# Mutating a minibinder against a Brassica F-box associated protein

The target is an F-box associated domain-containing protein from Brassica.

Target sequence: MNCLCVVENVIYACFKSSGLMWFDTKLKLWRRLVDSDGKVIFYSFNAEKMAEYEGKLAVFWSQINTDHALMKMDIRCRMIALDRVGEEIRGKMSGLVLWPHVRMTLL

Starting binder: MRFKRSPSTIRRSIERIAKEQGGAKESVKRRVFKLAMALQGGKTLAEVVKQMQEEAPEEELETVFQIFSYLLADLMQ

The two are predicted to dock like this:
Amino acid sequence: MNCLCVVENVIYACFKSSGLMWFDTKLKLWRRLVDSDGKVIFYSFNAEKMAEYEGKLAVFWSQINTDHALMKMDIRCRMIALDRVGEEIRGKMSGLVLWPHVRMTLL
Amino acid sequence: MRFKRSPSTIRRSIERIAKEQGGAKESVKRRVFKLAMALQGGKTLAEVVKQMQEEAPEEELETVFQIFSYLLADLMQ
């Protein structure tokens, strides 16, 4: 388990091997967050932090930007809109948000 | 009106859930108890979760929140 946050009284967690999940208190189990087609929401990033933002799930990770001679560390953000469909919660990926750079000084 | 659970009822629920999860250290069960008491004391779910993420050792977090999640489901019934 890398990180957790709460959105509208639902606990969301990112597990290292299982990816992005939410806890279903009615069924008493962790469920994978899936899109409207039932496909697993983007599990390939290793989330470092999550937060609630305007009723959405903000997921953050860091990535080395090799486009710069200084090999800067970029912080990436993905917003996931959350919608309750019957007894399930479904996610919808939104655009990638580039977070301000964390500069690494080579000298 | 919400019904608060007594501390002893919460402790018994934590012990039961911990056994169902294959056992847990006393430190883990103590943290889950702290979460439950804070929640019943008026803190929001978001507040208690954030505070425990900051306080608990990283190696305990998954077990703490797994047990707490099952406890929360029981408390909401």
């Amino acid at each position: 388990m890398n990180c957790l946050c709460v959105v509208e009284n639902v606990i969301y967690a990112c597990f290292k091997s299982s990816g992005l999940m939410w806890f279903d208190t009615k069924l008493k189990l962790w469920r994978r967050l899936v899109d409207s087609d039932g496909k697993v929401i983007f599990y390939s990033f290793n989330a470092e932090k999550m937060a609630e933002y305007e009723g959405k799930l903000a997921v953050f990770w860091s990535q080395i930007n090799t486009d710069h001679a200084l090999m800067k560390m970029d912080i990436r953000c993905r917003m996931i809109a959350l919608d309750r469909v019957g007894e399930e919660i479904r996610g919808k990926m939104s655009g990638l948000v580039l977070w301000p750079h964390v500069r690494m000084t080579l000298l | 009106m919400r019904f608060k659970r007594s501390p002893s009822t919460i402790r018994r629920s934590i012990e039961r859930i911990a056994k169902e999860q294959g056992g847990a250290k006393e430190s883990v069960k103590r943290r889950v108890f702290k979460l439950a008491m804070a929640l019943q004391g008026g803190k929001t779910l978001a507040e208690v979760v954030k505070q425990m993420q900051e306080e608990a050792p990283e190696e305990e977090l998954e077990t703490v929140f797994q047990i707490f999640s099952y406890l929360l489901a029981d408390l909401m019934q």

All structures and binding effects described here are computed, not measured.

## 1. Binder position 73

The template, meaning the best design so far, is initially the starting binder, which has no reliable placement on the target. How would it fare with leucine in place of Ala73, in helix 4?

Prediction: Likely worse. The variant also lacks a dependable pose, so contacts cannot say why.

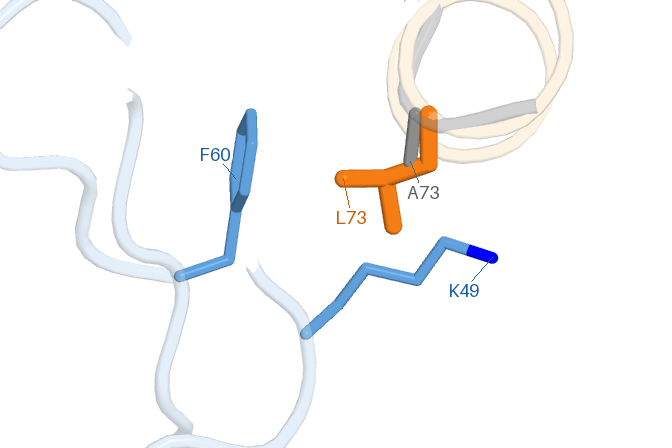
Leucine in place of Ala73, with the old binder laid onto the new pose; in close-ups the old side chain is gray, the new one orange and target residues (here Lys49 and Phe60) blue. These views use one predicted model apiece and draw its polar contacts as dashes; some don't hold up in repeat predictions, and the text doesn't count them.

## 2. Binder positions 53 and 76

How would histidine in place of Gln53 (helix 3) and phenylalanine in place of Met76 (helix 4) change engagement?

Prediction: They weaken it. Contacts are uncertain before and after.

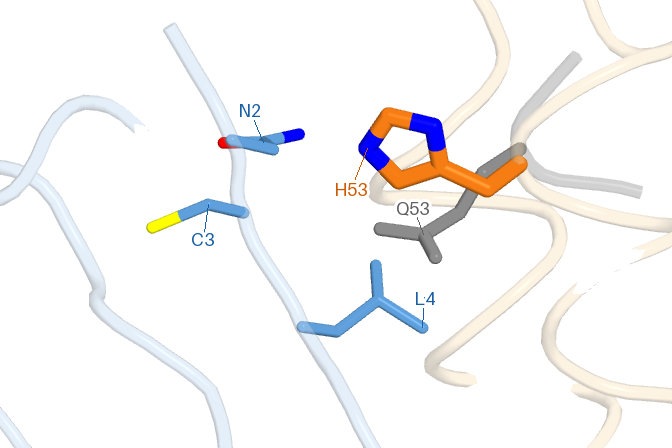
Histidine in place of Gln53, with target Asn2, Cys3 and Leu4.

## 3. Binder positions 61 and 74

Is binding worse or better with isoleucine in place of Leu61 and lysine in place of Asp74, both in helix 4?

Prediction: Worse. With the pose unresolved, neither the altered branching nor the reversed charge can be blamed.

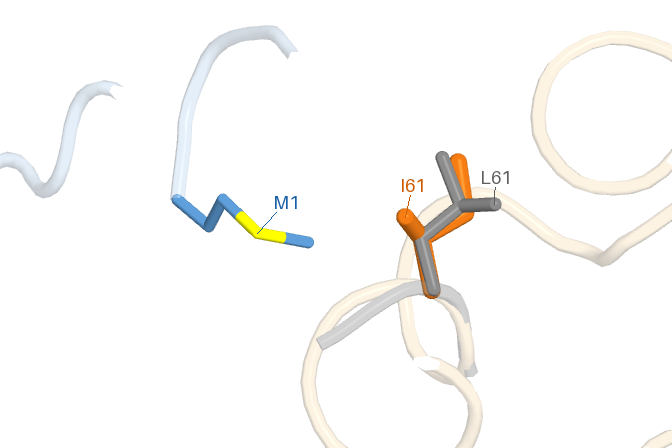
Isoleucine in place of Leu61, with target Met1.

## 4. Binder positions 62 and 70

Consider isoleucine in place of Glu62 and alanine in place of Tyr70, in helix 4. Do they raise, lower or preserve binding?

Prediction: They lower it, and no trustworthy interface emerges.

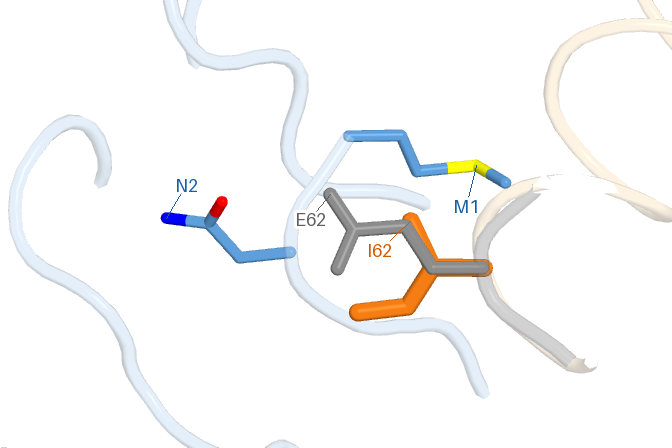
Isoleucine in place of Glu62, with target Met1 and Asn2 and the old binder laid onto the new pose.

## 5. Binder positions 45 and 46

With tyrosine in place of Leu45 and methionine in place of Ala46, in helix 3, does binding go down?

Prediction: Yes. Both side chains grow, but where they land is uncertain.

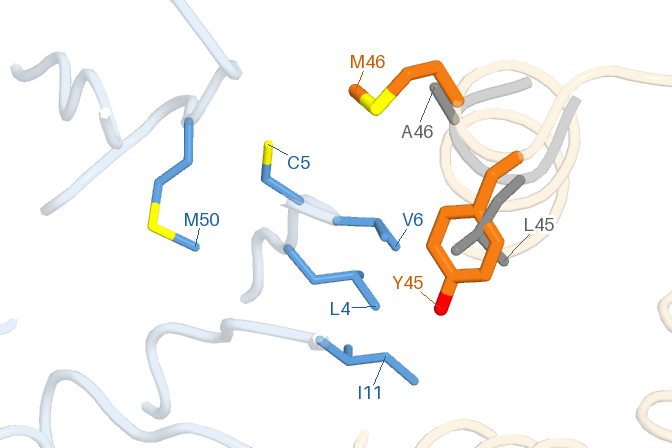
Tyrosine and methionine in place of Leu45 and Ala46, with target Leu4, Val6 and Ile11 and the old binder laid onto the new pose.

## 6. Binder positions 45 and 68

Only variants that improve binding are kept. Does one with phenylalanine in place of Leu45 and tyrosine in place of Phe68 (helix 4) qualify?

Prediction: It doesn't; binding goes down, again without a credible pose.

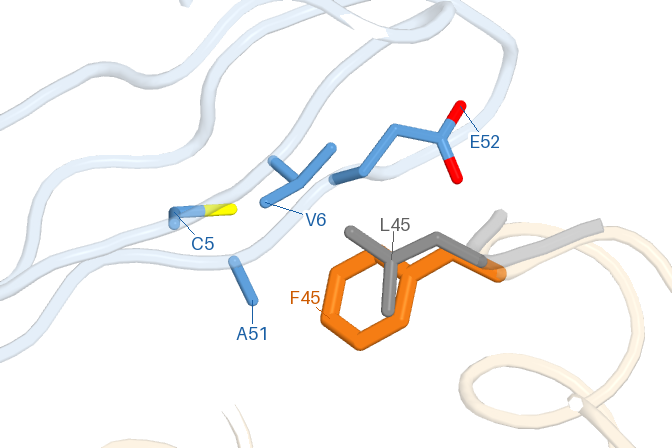
Phenylalanine in place of Leu45, with target Cys5, Val6 and Glu52 and the old binder laid onto the new pose.

## 7. Binder position 46

Were the binder to carry just tyrosine in place of Ala46, how would it fare?

Prediction: Likely worse. Its placement stays doubtful, and the starting binder remains the template.

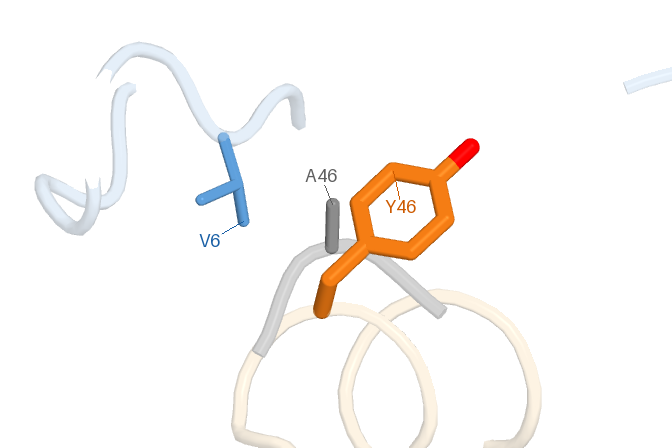
Tyrosine in place of Ala46, with target Val6.

## 8. Binder positions 62 and 66

How would histidine in place of Glu62 and isoleucine in place of Gln66, in helix 4, change engagement?

Prediction: They strengthen it, and this variant becomes the template. A credible pose appears, with His62 against target Met1 and Phe15, and Ile66 against target Phe15 and Trp30. A nonpolar side chain plausibly suits these aromatic rings better than glutamine, though neither mutation is tested alone.

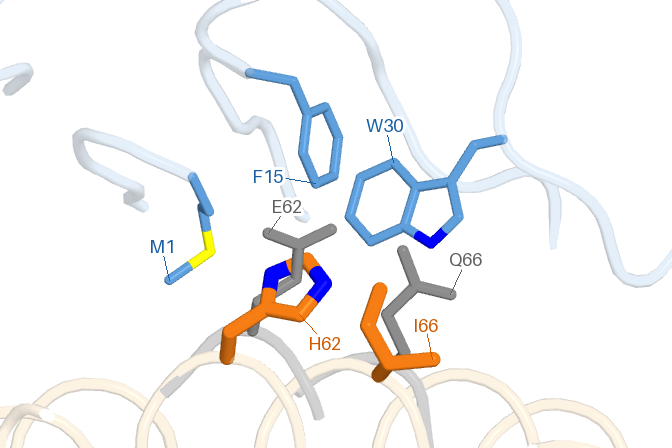
Histidine and isoleucine in place of Glu62 and Gln66, with target Met1, Phe15 and Trp30.

## 9. Binder positions 4 and 62

Binder Lys4, in a loop, has no lasting target contact, while His62 touches target Met1 and Phe15. Is binding worse or better with asparagine in place of Lys4 and glutamate in place of His62?

Prediction: Much better, so both carry forward. Asn4 also makes no lasting contact. The restored Glu62 keeps both neighbors and hydrogen-bonds to the backbone of target Met1. Binder Phe68 gains target Ile11, while binder Phe65 leaves target Ile11, Ala13 and Trp30. The hydrogen bond may help, but the credit cannot be divided between the mutations.

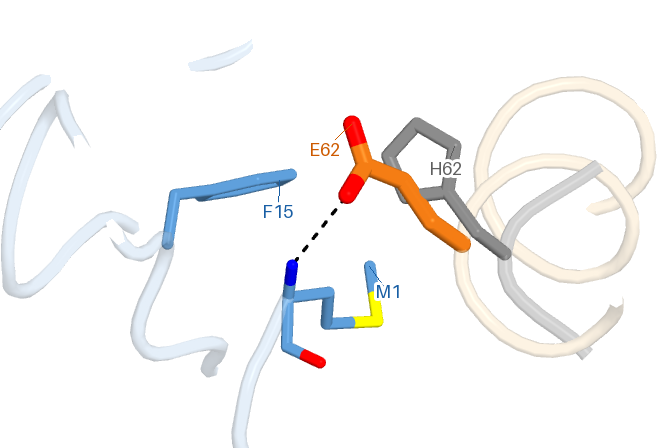
Glutamate in place of His62, with target Met1 and Phe15.

## 10. Binder position 62

Consider proline in place of Glu62, which bonds to target Met1 and rests on Phe15. Does it raise, lower or preserve binding?

Prediction: It lowers it sharply, and the pose becomes unreliable. Proline cannot make that hydrogen bond and may distort helix 4.

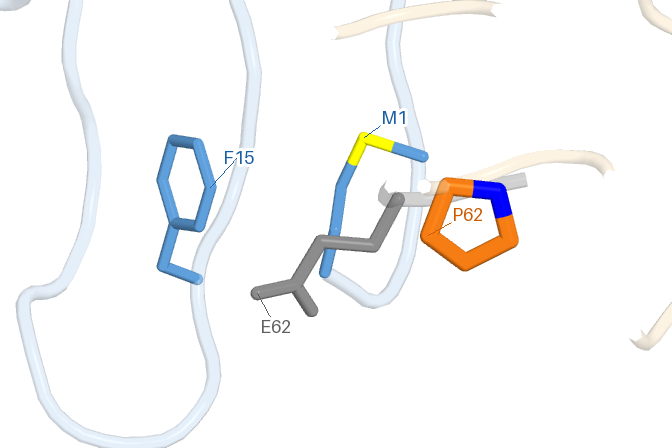
Proline in place of Glu62, with target Met1 and Phe15.

## 11. Binder positions 53 and 68

Gln53 lies against target Leu4 and hydrogen-bonds to its backbone; Phe68 contacts target Ile11. With leucine in place of Gln53 and serine in place of Phe68, does binding go down?

Prediction: Yes, steeply. Leu53 only grazes Leu4, and Ser68 holds no consistent contact. Losing either the hydrogen bond or the nonpolar packing could be responsible.

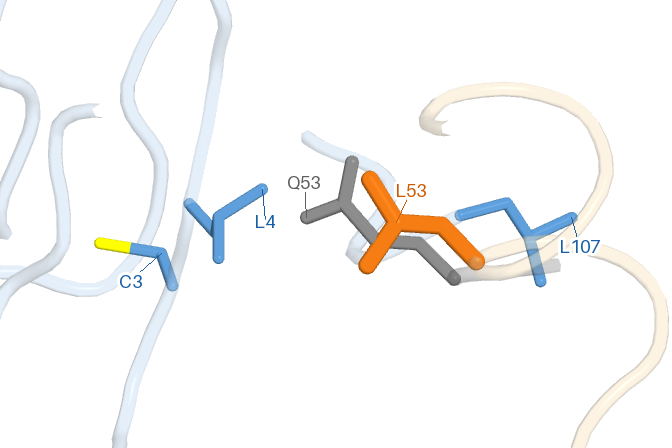
Leucine in place of Gln53, with target Cys3, Leu4 and Leu107.

## 12. Binder position 46

Ala46 sits against target Val6. Does lysine in place of Ala46 qualify as an improvement?

Prediction: It doesn't; binding falls greatly. Lys46 keeps Val6 and even forms a salt bridge with target Glu52. However, binder Phe68 loses target Ile11 as Phe65 returns to Ile11 and Trp30. The longer side chain may shift the fit at a cost the salt bridge cannot repay.

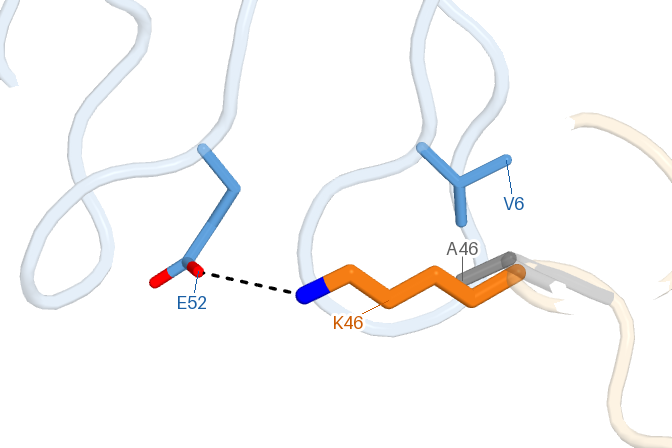
Lysine in place of Ala46, with target Val6 and Glu52.

## 13. Binder position 69

Ser69, in helix 4, touches target Phe23 and Trp30. How would the binder fare with isoleucine in place of Ser69?

Prediction: Likely far worse. Ile69 adds target Ile11, and binder Phe65 regains Ile11 and Trp30. But Gln53 and Glu62 lose their hydrogen bonds to the target backbone, and Glu62 leaves Phe15. The extra bulk probably pushes the binder out of position.

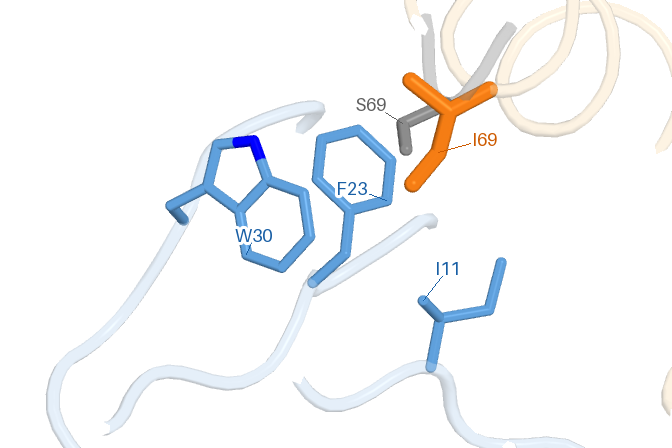
Isoleucine in place of Ser69, with target Ile11, Phe23 and Trp30.

## 14. Binder positions 53 and 62

Gln53 and Glu62 bond to the target backbone at Leu4 and Met1, respectively. How would isoleucine in place of Gln53 and tyrosine in place of Glu62 change engagement?

Prediction: They weaken it greatly, leaving no dependable pose. Replacing both polar anchors is a plausible cause, though their shares are unknown.

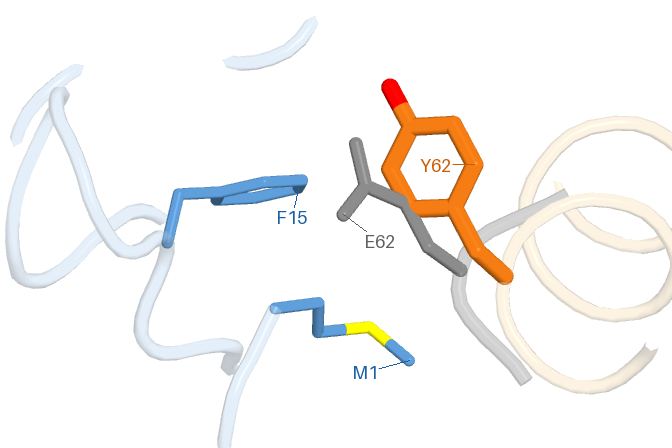
Tyrosine in place of Glu62, with target Met1 and Phe15.

## 15. Binder position 65

Phe65, in helix 4, contacts target Met1 and Leu4. Is binding worse or better with valine in place of Phe65?

Prediction: Better, and Val65 joins the template. It nestles against target Leu4, Phe15 and Trp30, while binder Val49 gains target Ile11 and Leu61 gains target Leu4. The smaller nonpolar side chain seems to let both helices settle more closely.

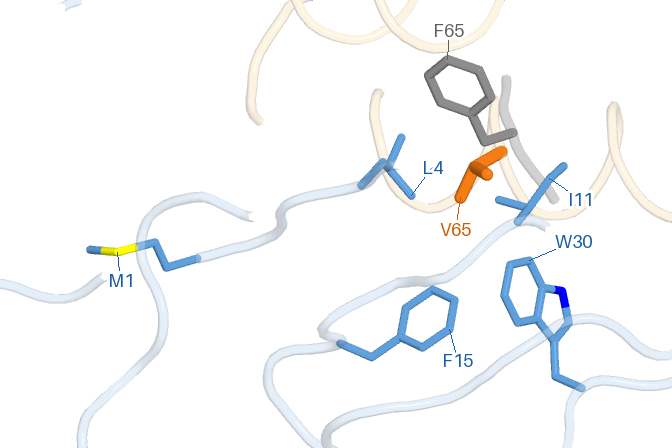
Valine in place of Phe65, with target Met1, Leu4, Ile11, Phe15 and Trp30.

## 16. Binder position 77

Consider serine in place of Gln77, the terminal loop residue touching target Lys28. Does it raise, lower or preserve binding?

Prediction: It roughly preserves it, and the template stands. Ser77 scarcely reaches Lys28, suggesting that this contact matters little.

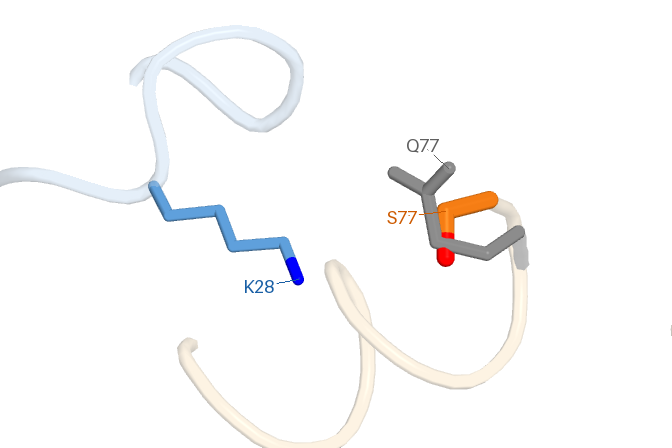
Serine in place of Gln77, with target Lys28.

## 17. Binder positions 45 and 46

Leu45 covers target Val6, Asn9 and Ile11, and Ala46 touches Val6. With lysine in place of Leu45 and glycine in place of Ala46, does binding go down?

Prediction: Yes. Lys45 keeps those neighbors and hydrogen-bonds to the Asn9 backbone, but Gly46 hardly meets Val6. Binder Met1 loses target Asn9, and Phe68 loses target Ile11. Charge beside nonpolar residues could be costly, as could glycine loosening the helix.

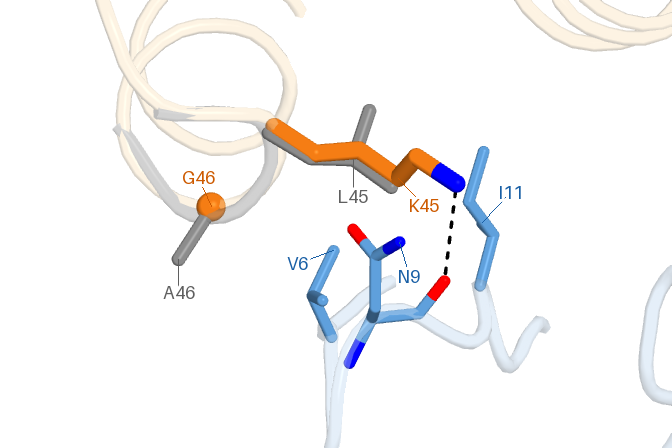
Lysine and glycine in place of Leu45 and Ala46, with target Val6, Asn9 and Ile11.

## 18. Binder positions 37 and 65

Met37, in helix 2, makes no persistent target contact; Val65 touches target Leu4, Phe15 and Trp30. Does a variant with lysine in place of Met37 and leucine in place of Val65 qualify as an improvement?

Prediction: It doesn't; binding is about flat. Lys37 likewise has no regular partner, while Leu65 trades target Phe15 for Met1 and Ile11. Either aliphatic side chain appears to fit.

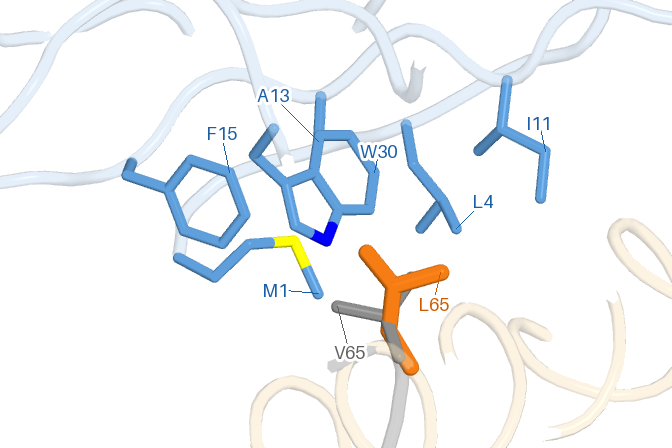
Leucine in place of Val65, with target Met1, Leu4, Ile11, Phe15 and Trp30.

## 19. Binder position 77

How would the binder fare with glutamate in place of Gln77, which rests against target Lys28?

Prediction: Likely on par with the template, which is retained. Glu77 forms a salt bridge with Lys28, while binder Met1 loses target Asn9. An ion pair at a presumably exposed chain end may add little.

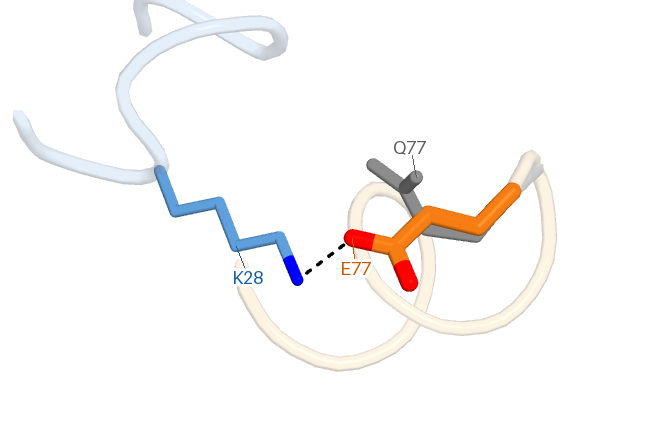
Glutamate in place of Gln77, with target Lys28.

## The best design and what the target wants

Variant 15 is the best overall, with a confidently modelled interface and far better predicted binding than the start. It carries asparagine in place of Lys4, valine in place of Phe65 and isoleucine in place of Gln66.

Final binder: MRFNRSPSTIRRSIERIAKEQGGAKESVKRRVFKLAMALQGGKTLAEVVKQMQEEAPEEELETVVIIFSYLLADLMQ

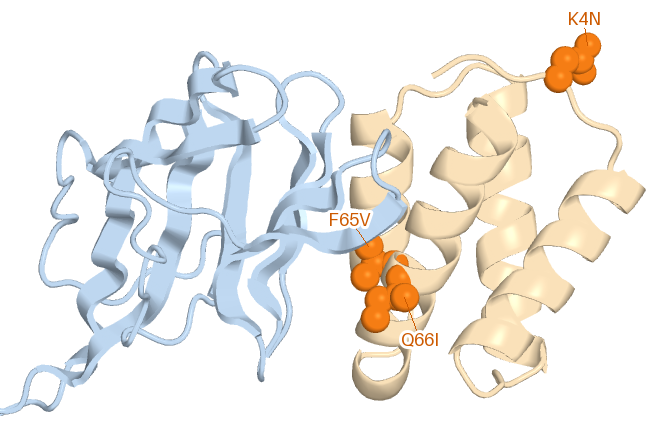
The final complex, with the target pale blue, the binder pale orange and side chains that differ from the start as orange spheres.

The predictions favor nonpolar side chains from helices 3 and 4 over the target's strands. Binder Leu45, Ala46 and Val49 together cover target Leu4, Val6 and Ile11, joined by Leu61 on Leu4 and Phe68 on Ile11. Target Phe15 and Trp30 suit aliphatic partners: isoleucine at binder position 66, and valine or probably leucine at 65.

They also favor polar anchors. Binder Gln53 bonds to the backbone of target Leu4, and in the final model Glu62 bonds to target Asn2 and Ser69 to target Trp30. Binder Tyr70 and Ala73 lie against target Phe23 and Lys28, and Asp74 forms a salt bridge with that lysine. Position 77 tolerates glutamine, serine or glutamate.

The predictions argue against extra bulk at binder positions 46 and 69, proline at 62 and, less certainly because those mutations come in pairs, replacing Leu45, Gln53 or Phe68. A new salt bridge or hydrogen bond appears worth little if it disturbs the surrounding fit.